The target is a protein containing a DUF7736 domain. Its binding site spans several helices, the loops beside them and a strand near the C-terminus, mixing hydrophobic patches with charged side chains.

Target sequence: MSEEMTQMPFETHGVLSATTGILMGDILALYHVVSYLLDRPAYTHELVHYGKGVRAALLTCHPELPSEATSENWKQVRDREIQKWGDTMELDPALKGVLADDKDPVSTLREMGFGGAVITVDLKLS

The starting design was a 66-residue minibinder with four strands.

Starting sequence: RRRFRRRPLQKQLDVIRMIDEDGRRGFLIFDAVGFEDERERRSLEIFVYVERDGRRRLIARYPFRF

The predicted pose of the binder on its target:
Amino acid sequence: MSEEMTQMPFETHGVLSATTGILMGDILALYHVVSYLLDRPAYTHELVHYGKGVRAALLTCHPELPSEATSENWKQVRDREIQKWGDTMELDPALKGVLADDKDPVSTLREMGFGGAVITVDLKLS
Amino acid sequence: RRRFRRRPLQKQLDVIRMIDEDGRRGFLIFDAVGFEDERERRSLEIFVYVERDGRRRLIARYPFRF
């Protein structure tokens, strides 16, 4: 048995967390969405690194999803969208791996400015 | 002008082993913490720590905004 992240329905609140920037439920649902767009399991720092790209791609393929929510109105947004889409929803297959690249999570850390704190093979040239 | 307390809603933690420029071993730690205050206002922050010699230092905070 294999886990097929791209064919499993996504928790609607996780999709909304990605499009609005407000955590609307279990954070693992957000990881699931980000991992789909990367076509691999996402690390926590990759939520930060890829976050704007994930939001943009989701809204491009699903322009009817909310792009904003506030810390004050997030429940109303969540409940409205769940009523509209259900507790789970499918994402456009074009999103699978749309942000995929050859970079591993360590190289992404260097791009975020953690190069001095990560794997020395890149640090020994001086 | 009352400050509402934030409490952790849930946490997800990644730990990445590292070797720094001096060859010292340590860990880079990413801790994603959801918060909810007394008025049910939510936020998510990602905390980045470096841990060496059993000591953990916060080196970055990222508010979660996509």

Each variant made one change to the best design so far. All structures and binding effects were computed, and none was measured in the lab.

## Gln12→Trp

Gln12, on the binder's first strand, lay against the target's Leu28 and Tyr31. With tryptophan in its place, predicted binding was about the same, and the change was not kept. The large ring reached the same residues, so its extra surface apparently added little.

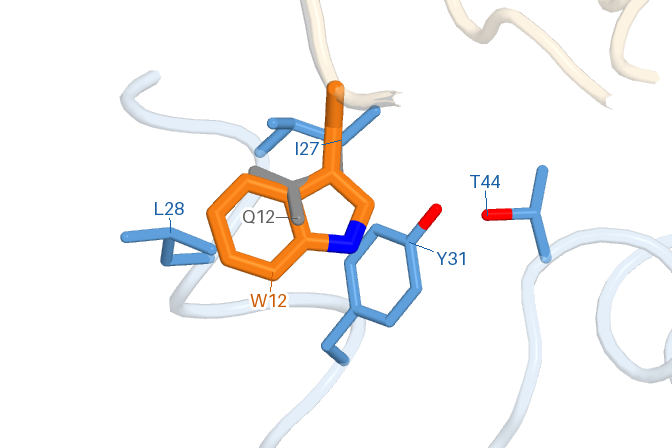
Gln12→Trp near target Ile27, Leu28 and Tyr31, with the old side chain gray, the new one orange and target residues blue. Only one of the repeated predictions is pictured each time, with dashes for its possible hydrogen bonds; the text goes by what most predictions agree on, which may be fewer bonds.

## Ile16→Val

Farther along that strand, Ile16 touched target Leu109. Shortening it to valine left predicted binding essentially unchanged, so isoleucine stayed. Valine met target Val121 and Leu123 instead, probably trading one hydrophobic patch for a comparable one.

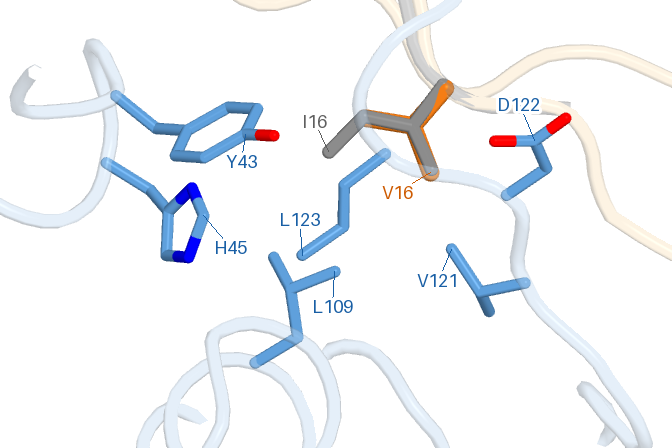
Ile16→Val, with target Leu109, Val121 and Leu123.

## Glu36→Phe

Glu36, on the binder's second strand, only grazed target Trp74. Phenylalanine made no real difference to predicted binding and was not adopted. It found no lasting partner on the target, and binder Glu40 lost its backbone hydrogen bond to Trp74, seemingly at little cost.

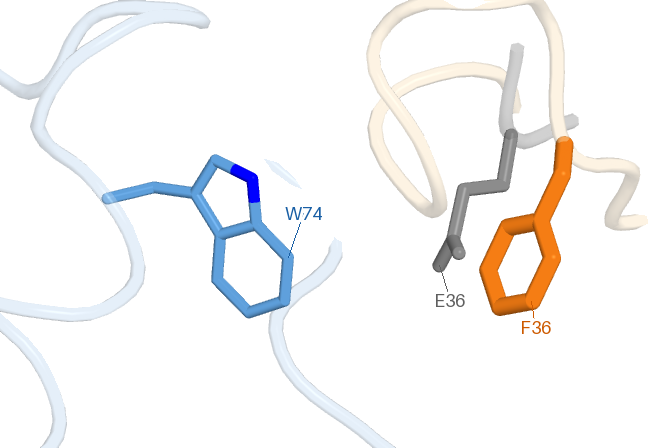
Glu36→Phe, with target Trp74.

## Arg65→Gly

In the binder's C-terminal loop, Arg65 brushed target Gly21. Replacing it with glycine was predicted to boost binding, and this became the best design so far. Glycine made just as little contact, but neighboring Phe66 now reached target Thr20 and Gly21, while binder Ile46 lost touch with target Leu47. Glycine's backbone freedom may have let the tail settle more comfortably.

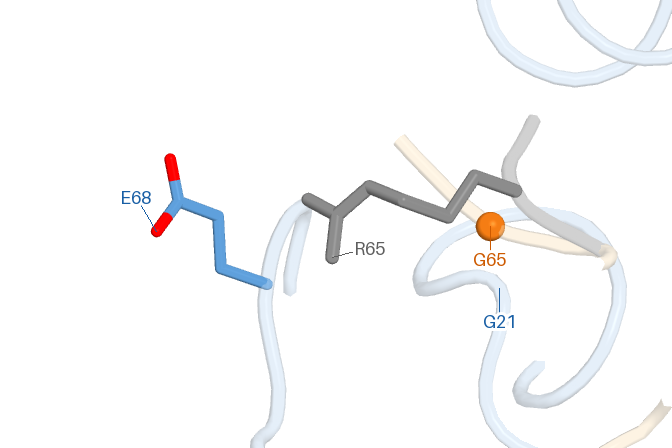
Arg65→Gly, with target Gly21 and Glu68.

## Phe66→Asn

The binder's last residue, Phe66, rested against target Thr19, Thr20, Gly21, Gly51, Lys52 and Arg55. Predicted binding held about level with asparagine, and phenylalanine was retained. Asparagine only skimmed target Lys52, while binder Gln10 gained a hydrogen bond to target Asp26. Either that bond compensated, or the terminal ring contributed less than its many neighbors suggested.

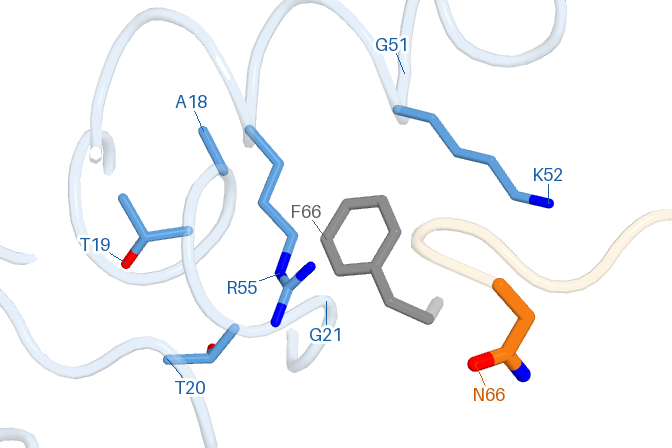
Phe66→Asn, with target Thr20, Gly21, Lys52 and Arg55.

## Ile16→Asn

This variant put a polar amide in place of binder Ile16, which leaned on target Leu109. Predicted binding was weaker, and the change was dropped. Asparagine made no stable contact and the binder shifted, with its Asp14 no longer nestling against target Tyr43 and Thr44. Since valine had been tolerated, the position probably needs hydrophobic character more than an exact shape.

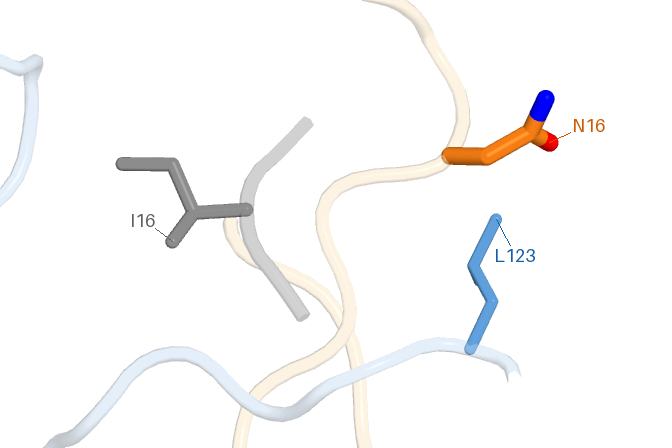
Ile16→Asn, with target Leu123 and the previous binder superimposed on the new pose.

## Glu36→Arg

Next came a charge reversal at binder Glu36, on the fringe of target Trp74. It was predicted to diminish binding, so glutamate stayed. The arginine sat close to target Lys75, and binder Arg42 now lay near target Arg78. Neutral phenylalanine had been harmless here, which points to repulsion between positive charges rather than loss of the acid.

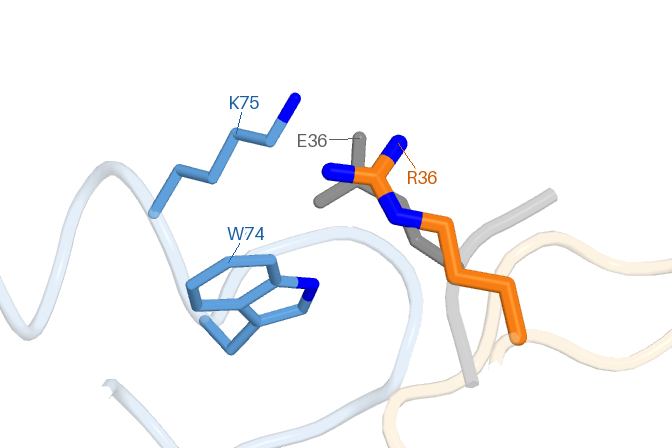
Glu36→Arg, with target Trp74 and Lys75.

## Ile46→Met

Ile46, on the binder's third strand, sat against target Thr44 and Val48. Methionine reduced predicted binding and was set aside. It kept both contacts and added target His45, but the binder's tail rearranged: Phe64 left target Gly21 and Leu30 for Val48. The longer, more flexible side chain may have suited this helical surface less well than a compact, branched one.

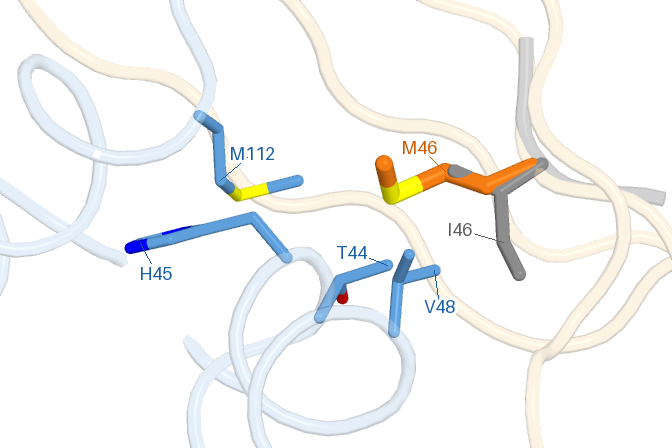
Ile46→Met, with target Thr44, His45, Val48 and Met112.

## Arg17→Thr

The backbone of binder Arg17 formed a hydrogen bond with the backbone of target Thr120. Predicted binding was much the same with threonine, and arginine remained. The backbone bond now went to target Asp122. Pairing between strands relies on main-chain atoms, which may explain why either side chain served.

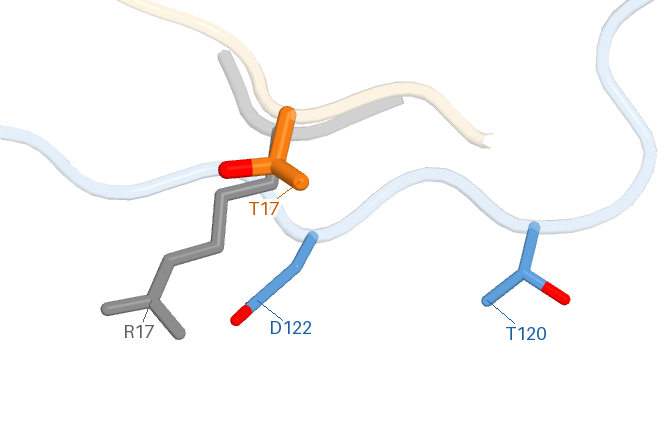
Arg17→Thr, with target Thr120 and Asp122.

## Glu40→Asp

Binder Glu40 made a salt bridge with target Lys75 and a backbone hydrogen bond to target Trp74. The shorter aspartate left predicted binding about where it was and was not carried forward. Both interactions survived, suggesting that either acid could reach the flexible lysine.

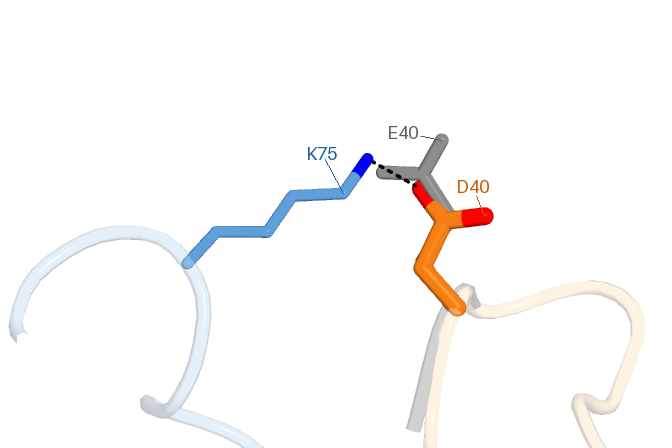
Glu40→Asp, with target Lys75.

## Ile59→Leu

On the binder's fourth strand, Ile59 touched target Phe114. Its isomer leucine had no appreciable effect on predicted binding, so isoleucine was kept. Leucine made no consistent target contact, while binder Arg41 gained a salt bridge to target Glu72. The lost contact may have been minor, as several other binder residues also surrounded Phe114.

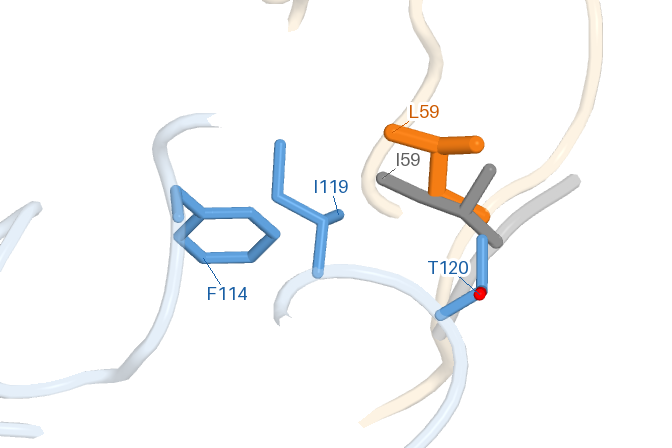
Ile59→Leu, with target Phe114, Ile119 and Thr120.

## Val50→Lys

Val50, on the binder's third strand, had no regular contact with the target. With lysine there, predicted binding was stronger, and the variant became the best design so far. Lysine also stayed clear of the target, and binder Asp14 lost its contact with target Tyr43. The contacts do not explain the gain.

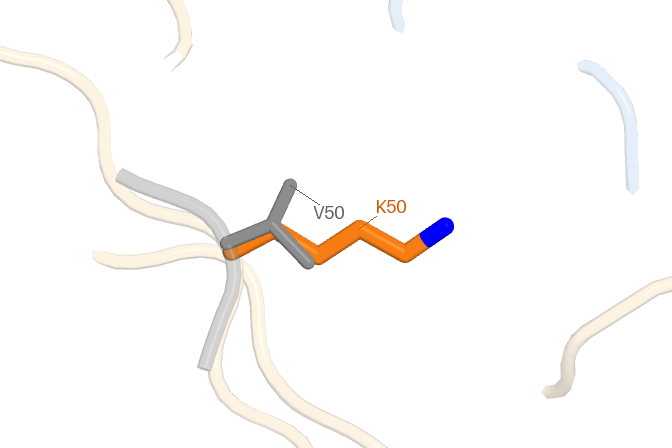
Val50→Lys, with no target residue close enough to show.

## Arg42→Leu

Binder Arg42 lay against target Trp74, hydrogen-bonded to the backbone of target Leu23 and paired its own backbone with that of target Ser71. Predicted binding was reduced with leucine, and arginine stayed. Leucine fitted against target Leu23, Met24 and Trp74, but both hydrogen bonds disappeared. Hydrophobic contact apparently could not replace them, and a leucine side chain has no hydrogen bond donor to offer a backbone carbonyl.

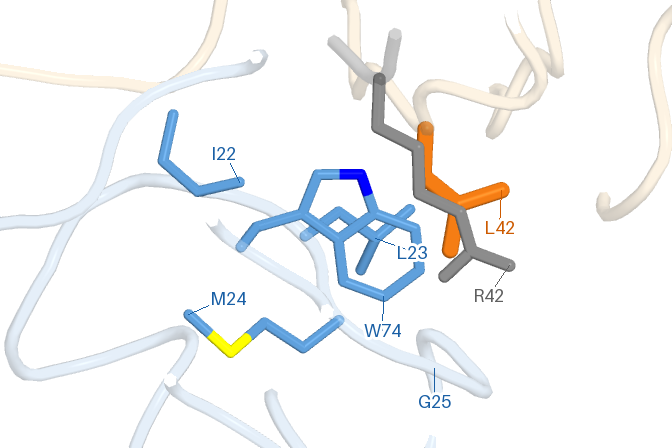
Arg42→Leu, with target Leu23, Met24 and Trp74.

## Gly65→Thr

Gly65, in the binder's tail, made only glancing contact with target Gly21. Threonine was predicted to diminish binding, so glycine remained. The new residue had no steady partner, and binder Phe66 moved from target Thr20, Gly21 and Lys52 toward Ala18, Leu30 and Val34. Glycine had now outranked both arginine and threonine, consistent with a loop that benefits from backbone flexibility.

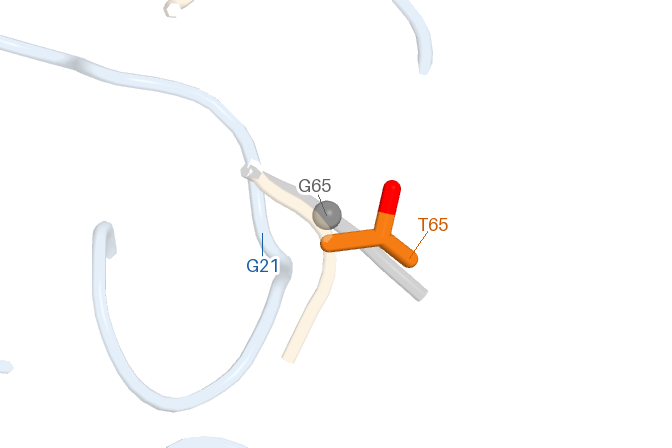
Gly65→Thr, with target Gly21.

## Val48→Ala

The binder's own Val48, on its third strand, pressed against target Phe114. Trimming it to alanine improved predicted binding, and the change was carried forward. Alanine still touched Phe114, while binder Ile46 regained target Leu47 and binder Leu44 lost target Ile27. A smaller side chain may have let the strand sit more easily against the target.

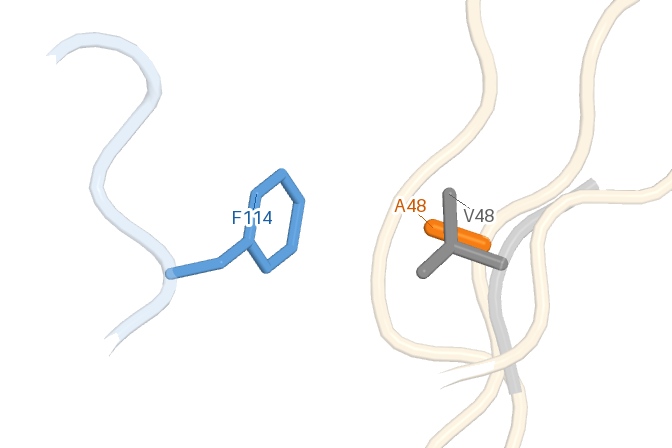
Val48→Ala, with target Phe114.

## Leu13→Arg

Leu13, on the binder's first strand, lightly touched the target's terminal Leu125 and Ser126. Predicted binding was stronger with arginine, and the change was kept. Arginine only brushed target Thr44 and Ser126, so direct contacts offer no clear explanation. A charged residue may simply suit this peripheral position better than a hydrophobic one.

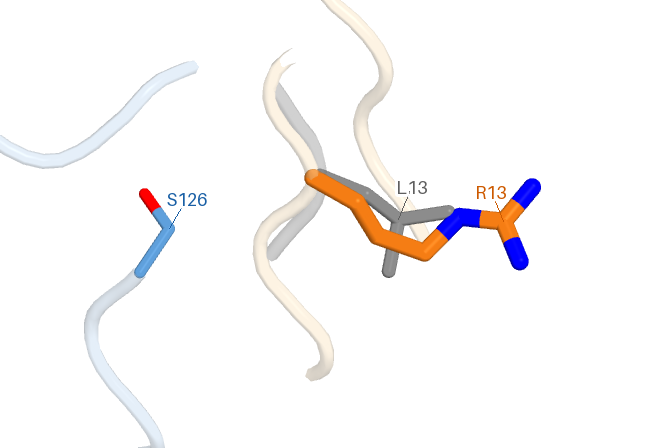
Leu13→Arg, with target Ser126.

## What this target wants from a binder

The best design overall combined Leu13→Arg, Val48→Ala, Val50→Lys and Arg65→Gly. Its predicted binding was far stronger than that of the starting design, and its interface was modelled with confidence.

Final sequence: RRRFRRRPLQKQRDVIRMIDEDGRRGFLIFDAVGFEDERERRSLEIFAYKERDGRRRLIARYPFGF

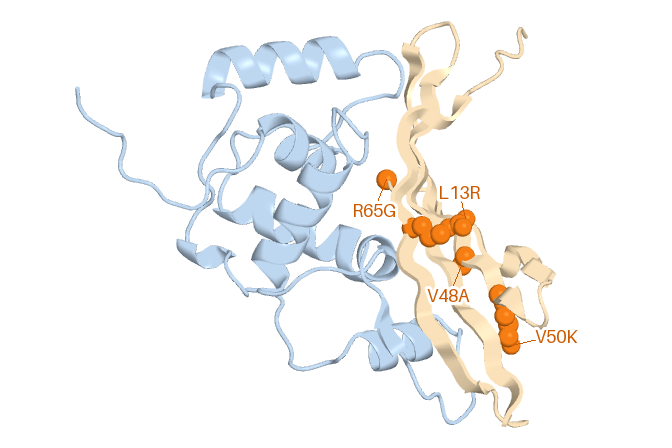
The final complex, with the target pale blue, the binder pale orange and side chains that differ from the start as orange spheres.

The predictions favored a hydrophobic center. Binder positions 16, 28, 30, 48, 59 and 62 covered the target's patch around Leu109, Met112 and Phe114, although Leu28, Phe30 and Tyr62 were never varied. Position 16 accepted isoleucine or valine, and position 48 did better with a small alanine. Nearby, isoleucine suited binder position 46 against the target helix bearing Thr44 and Val48.

Around that center, the models favored arginine at binder position 42, bonded to the target's backbone, and accepted either acid at position 40, opposite target Lys75. Positions with little or no contact mattered too, with glycine preferred at 65, lysine at 50 and arginine at 13.

The choices predicted to weaken binding, and so to avoid in the binder, were polar asparagine at 16, positive charge at 36, leucine at 42, methionine at 46 and giving up the glycine at 65.